Side-chain swaps in a minibinder against a polyketide cyclase

The target is a polyketide cyclase from Pseudomonadota, or possibly one domain of it: MEFFSTIQHPHLDIPELKNLLTIDNLPGLCASISSATPDRDNAGNIYCLWGAFSLRRDEIRNGVRYALLDCPHALTWTITADEANEALIVHCTIDKAQPDPEFAESIEIFVSDWSDGMRNVLAGQAGCFAPGVAGSFTQSTGAG

The starting design is a 66-residue minibinder: MSKEERLAALKRETKALYTEIIIRKSSKSSFSDMLAAHKLYRAAMKSDSEEFLEETIEVYKGILAA

The site has two sides. The binder's first helix lies against the target's strands, around Ser34, Tyr47 and Cys48. Its second helix covers the target's loop residues Leu49 and Trp50 and follows a helical surface where target Ile109 sits among the acidic Glu102, Glu105, Asp113 and Asp116.

All structures here are predictions, and the changes in binding are computed from them, not measured. Every swap is in the binder, and each mutant is built on and compared with the baseline, the best design so far.

The first mutant combines Tyr18→Leu, Thr19→Phe and Phe31→Trp. On the first helix, Tyr18 grazes target Ser34 and Leu49, and Thr19 rests on that same serine; on the second, Phe31 nestles among target Trp50, Glu102, Phe103 and Ser106. The mutant is predicted to bind far worse, with no reliable placement on the target. The larger rings at 19 and 31 may not fit, but the three effects cannot be separated.

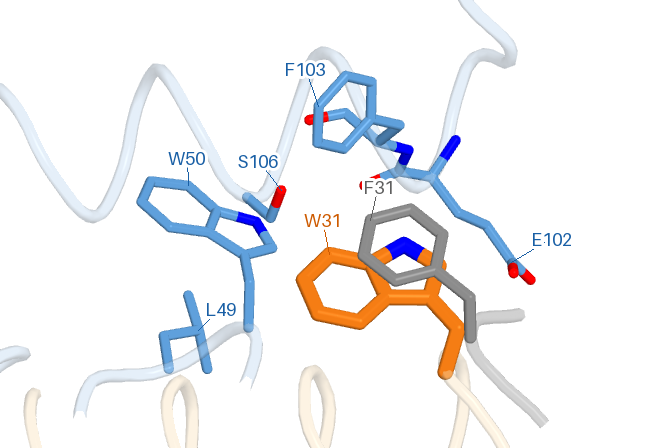
Phe31→Trp, with the old side chain gray, the new one orange, and target Leu49, Trp50, Glu102, Phe103 and Ser106 blue. Only one of the repeated predictions is pictured each time, with dashes for its possible hydrogen bonds; the text follows the consensus of the predictions, so the two can differ.

Next come Arg12→Lys and Ser32→Gly. Arg12, on the first helix, has no lasting target contact, while binder Ser32, on the second, hydrogen-bonds to target Glu102. Predicted binding is worse. Gly32 only brushes the glutamate, so the missing hydroxyl is a plausible cause.

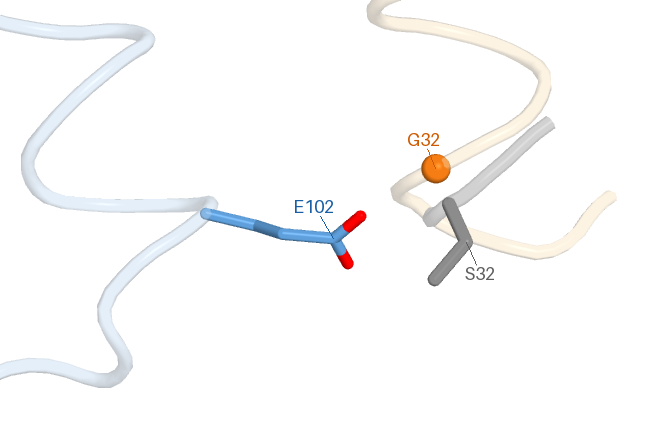
Binder Ser32→Gly beside target Glu102.

Ser32→Asn changes the same hydrogen-bonding serine, paired with Asp48→Trp at a loop position that does not engage the target. This pair is predicted to bind worse. Trp48 finds no partner, and Asn32, though polar, hardly reaches target Glu102. Both replacements for the serine lose its bond, which may explain both results, although neither is tested alone.

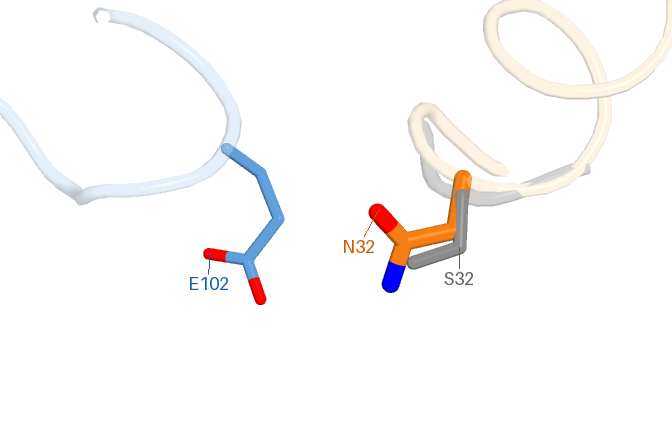
Binder Ser32→Asn beside target Glu102.

Another mutant carries Ala8→Leu, Phe31→Asn and His38→Arg. Ala8 is off the interface, Phe31 lies against target Trp50 and its surroundings, and His38, on the second helix, hydrogen-bonds to target Ser32 and Asp113 while leaning on target Leu49. Binding is predicted to be far worse, and no convincing complex forms. Losing the aromatic surface at 31 or forcing a long arginine into the histidine's place could each be responsible.

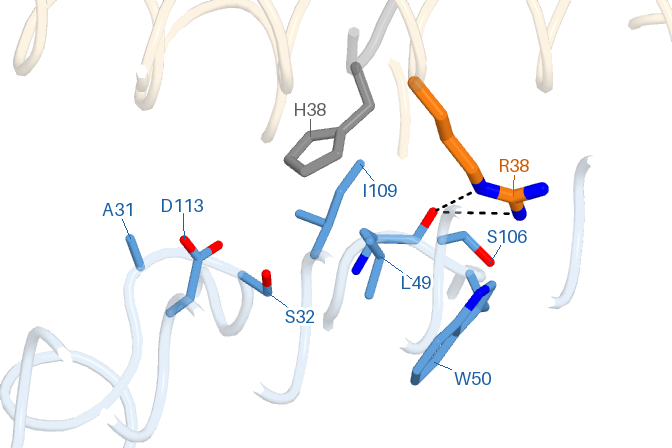
His38→Arg among target residues including Ser32, Leu49, Ile109 and Asp113.

Tyr18→His alone replaces the ring that skims target Ser34 and Leu49. This mutant is predicted to bind better and becomes the baseline. His18 keeps only a faint touch on target Ser34, and the binder shifts on the site. No new bond from the histidine explains the gain; perhaps the smaller ring lets the helix settle more comfortably.

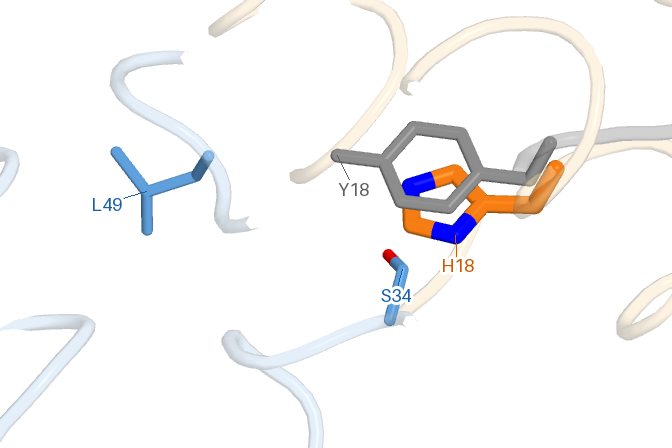
Tyr18→His near target Ser34 and Leu49.

Ser26→Thr adds a methyl group at the end of the first helix, where the serine just reaches target Gly51. The prediction is for worse binding. Thr26 lightly touches target Trp50 and Gly51, while binder Ile22 loses its contact with target Ser34. The branched side chain may nudge the helix out of position in this background.

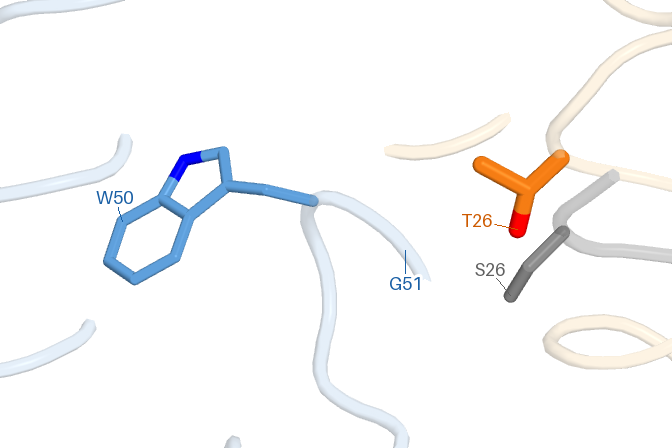
Ser26→Thr near target Trp50 and Gly51.

Lys39→Leu alters a second-helix residue that forms a salt bridge with target Glu105 and lies across target Ile109. It is predicted to bind far worse, and the binder no longer docks convincingly. Leucine offers hydrocarbon for the isoleucine but nothing for the glutamate, which suggests that the charge matters.

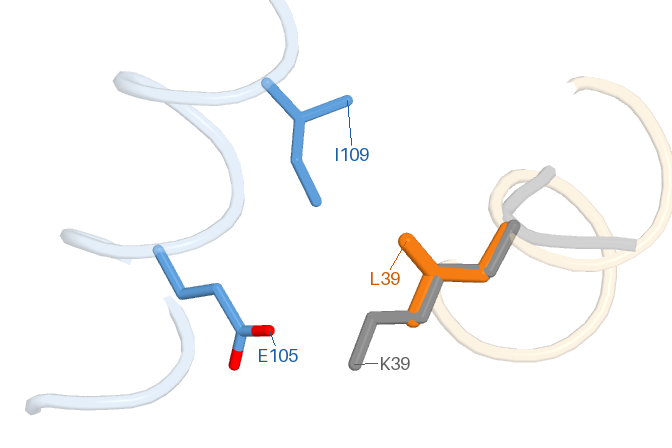
Lys39→Leu with target Glu105 and Ile109.

One turn along is Arg42→Tyr. The arginine covers target Ile109, hydrogen-bonds to target Ser112 and forms a salt bridge with target Asp113. Predicted binding is again far worse, with no trustworthy arrangement to inspect. A rigid, neutral ring probably cannot replace a flexible cation that serves both polar partners.

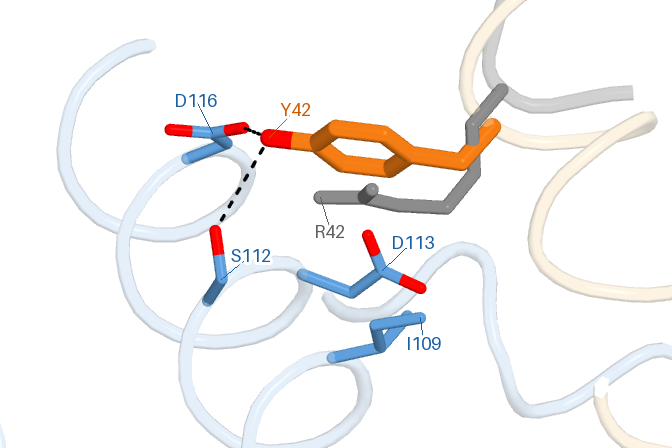
Arg42→Tyr with target Ile109, Ser112, Asp113 and Asp116.

His38→Val changes only the histidine that links target Ser32 and Asp113. The mutant is predicted to bind far worse. Val38 sits against target Leu49 and Ile109, but both hydrogen bonds are gone, and binder Arg42 loses its packing against target Asp113. Hydrophobic contact seems a poor substitute for this polar network.

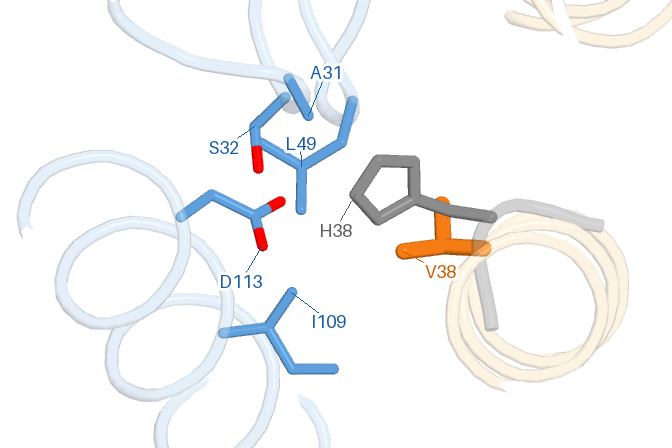
His38→Val with target Ala31, Ser32, Leu49, Ile109 and Asp113.

Back on the first helix, Ile23→Tyr replaces a residue resting on target Tyr47. The computed result is far worse binding. Tyr23 keeps that contact and adds packing and a hydrogen bond with target Ser35, but binder Thr19 comes away from target Ser34. The bulky ring may gain its new bond at the expense of how the whole helix sits.

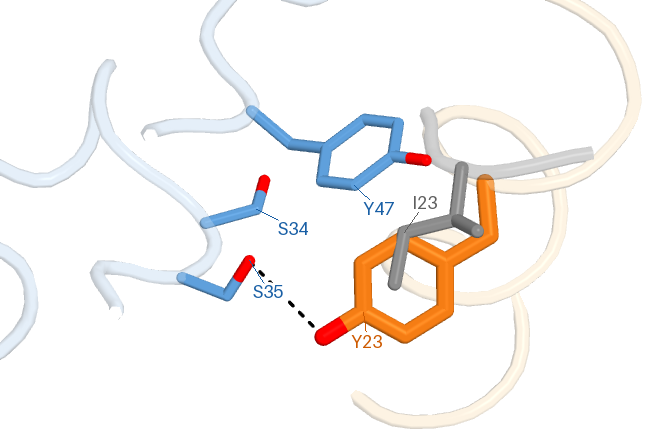
Ile23→Tyr with target Ser34, Ser35 and Tyr47.

Thr19→Asp comes with Ser30→Pro. Thr19 lies against target Ser34, while Ser30, in the loop between the helices, has no regular partner. The pair is predicted to bind better, and both swaps join His18 in the baseline. Asp19 adds a hydrogen bond to target Ser34, binder Ile22 and Phe31 close onto target Leu49, and binder Ile23 meets target Ser35. In exchange, binder Phe31 and Arg42 lose packing with target Phe103 and Asp113, respectively, and binder Ser32 loses its bond to target Glu102. The new hydrogen bond may help, or Pro30 may stiffen the loop without touching the target.

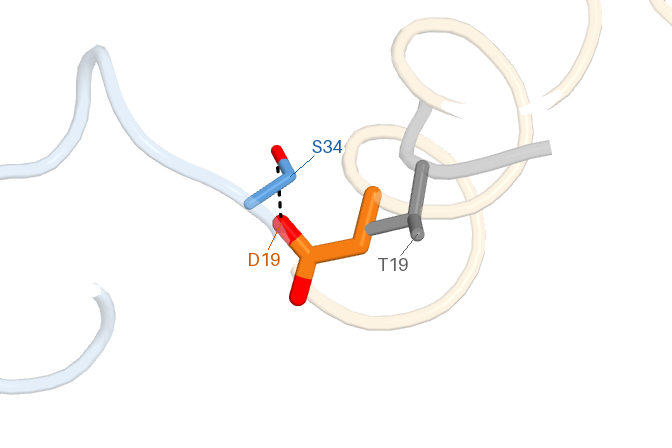
Thr19→Asp beside target Ser34.

Glu5→Gly and Asp19→Asn change a first-helix residue outside the interface and the aspartate now bonded to target Ser34. Together they are predicted to bind far worse. Asn19 bonds to that serine and also to its backbone, yet binder Ile22 and Ile23 lose target Leu49 and Ser35, respectively. Hydrogen bonding does not explain the drop; the lost charges or a helix loosened by glycine might.

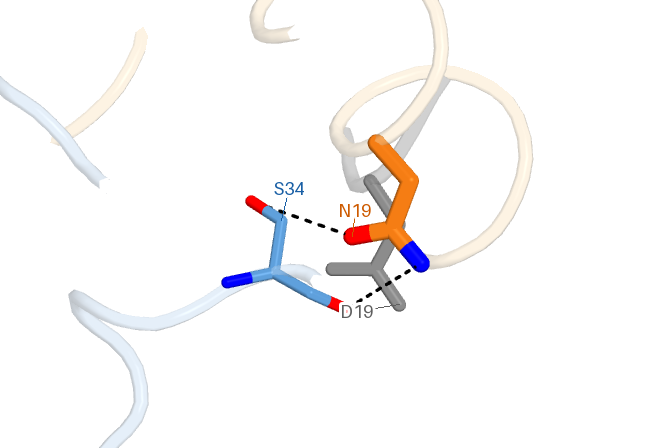
Asp19→Asn beside target Ser34.

His18→Tyr restores the original residue where the histidine now grazes target Ala31 and Ser34. Binding is predicted to be far worse. Tyr18 adds a glancing contact with target Leu49, while binder Ile22 loses that leucine and binder Ile23 loses target Ser35. Histidine is thus favored in two backgrounds, possibly because the larger ring hinders its neighbors' fit.

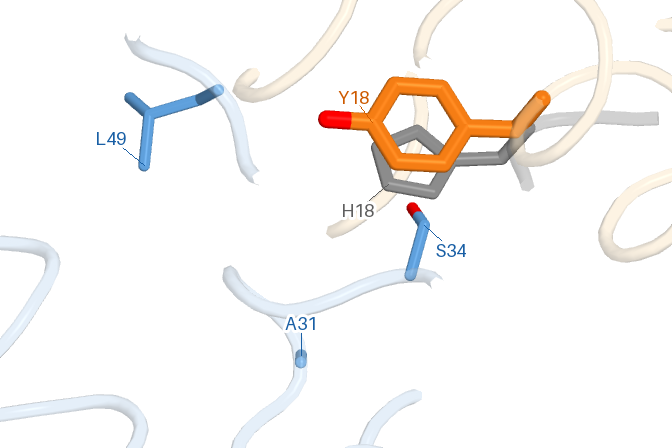
His18→Tyr near target Ala31, Ser34 and Leu49.

The next mutant combines Glu5→Gln, Asp19→Glu and Phe31→Trp. Glu5 has no target partner, Asp19 bonds to target Ser34, and Phe31 fits among target Leu49, Trp50, Glu102 and Ser106. It is predicted to bind far worse and cannot be placed with confidence. Both mutants carrying Trp31 behave this way, which hints that the indole is too large, though each includes other swaps.

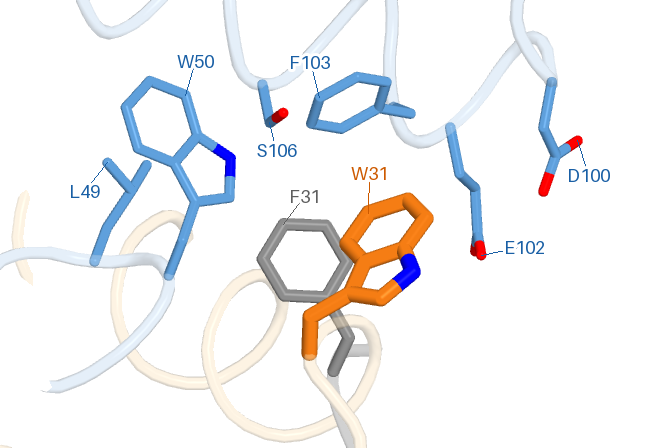
Phe31→Trp among target residues including Leu49, Trp50, Glu102 and Ser106.

Lys11→Met, Ser26→Thr and Met34→Ile span both helices. Lys11 makes no persistent contact, Ser26 skims the target from Tyr47 to Ala52, and Met34 brushes target Leu49. Predicted binding is better, so all three enter the baseline. Thr26 now sits against target Gly51, Met11 just reaches target Thr138, and Ile34 still only brushes target Leu49; binder Ile23 gives up target Ser35. Since Thr26 alone was unfavorable earlier, either its value depends on its surroundings or the other swaps outweigh it.

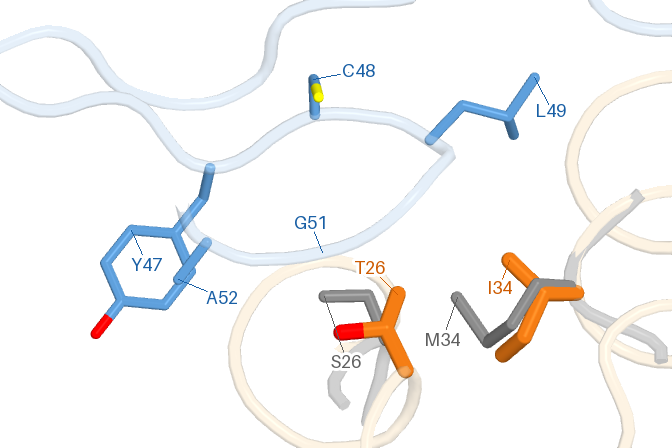
Ser26→Thr and Met34→Ile with target Tyr47, Cys48, Leu49, Gly51 and Ala52.

Met1→Pro, Asp19→Thr and Ser27→Ala alter two loop residues without stable target contacts and the aspartate bonded to target Ser34. This mutant is predicted to bind about as well as the baseline, which stays. Thr19 touches the serine without a hydrogen bond, and binder Ile22 loses target Leu49. Neither interaction seems indispensable, unless the loop swaps compensate from outside the interface.

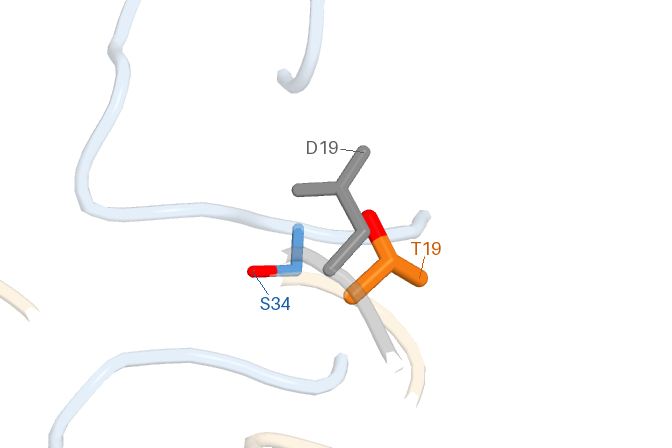
Asp19→Thr beside target Ser34.

Asp19→Glu, on its own, lengthens the side chain bonded to target Ser34 by one methylene. It is predicted to bind worse. Glu19 still touches the serine, but the hydrogen bond goes, as does the contact of binder Ile22 with target Leu49. The threonine mutant tolerates the same losses, so the extra length is the likelier problem.

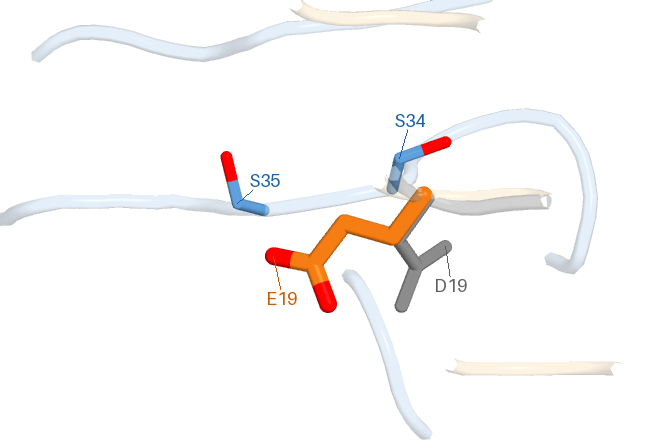
Asp19→Glu with target Ser34 and Ser35.

The best design carries Lys11→Met, Tyr18→His, Thr19→Asp, Ser26→Thr, Ser30→Pro and Met34→Ile. It has a confidently modelled interface and is predicted to bind far better than the start.

Its sequence is: MSKEERLAALMRETKALHDEIIIRKTSKSPFSDILAAHKLYRAAMKSDSEEFLEETIEVYKGILAA

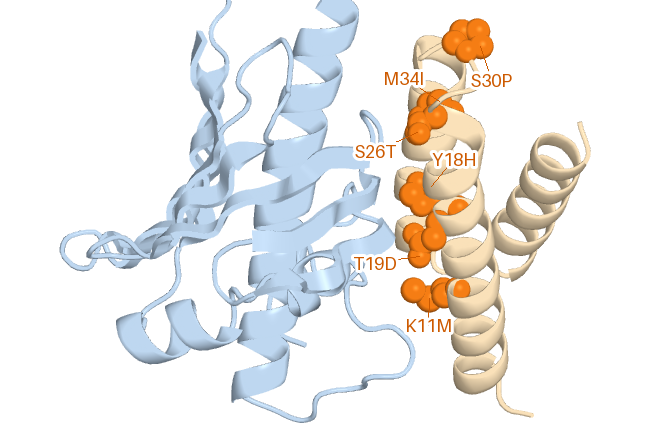
The final complex, with the target pale blue, the binder pale orange and the side chains that differ from the start as orange spheres.

Against this target, the predictions favor a second helix that answers the acidic surface with positive charge: binder Lys39, Arg42 and Lys46 pair with target Glu105, Asp113 and Asp116, and the first two also cover target Ile109. They favor histidine at 38, bridging target Ser32 and Asp113, and phenylalanine at 31, against target Leu49 and Trp50, although 31 is never changed alone. Binder Leu35 adds contact with target Glu102 and Ser106, and binder Met45 with target Phe137; like Lys46, both are untested.

On the first helix, the predictions favor modest side chains: histidine over tyrosine at 18, a short aspartate or threonine at 19 facing target Ser34, and isoleucine at 23, which shares target Tyr47 with the untested binder Ile22. Binder Met11, Thr26, Pro30 and Ile34 are supported only in combination. The swaps to avoid, as modelled, are those that remove the charge at 39 or 42, lose the hydrogen bonds at 38, or add bulk at 19, 23 and probably 31, even when the larger residue offers a new hydrogen bond.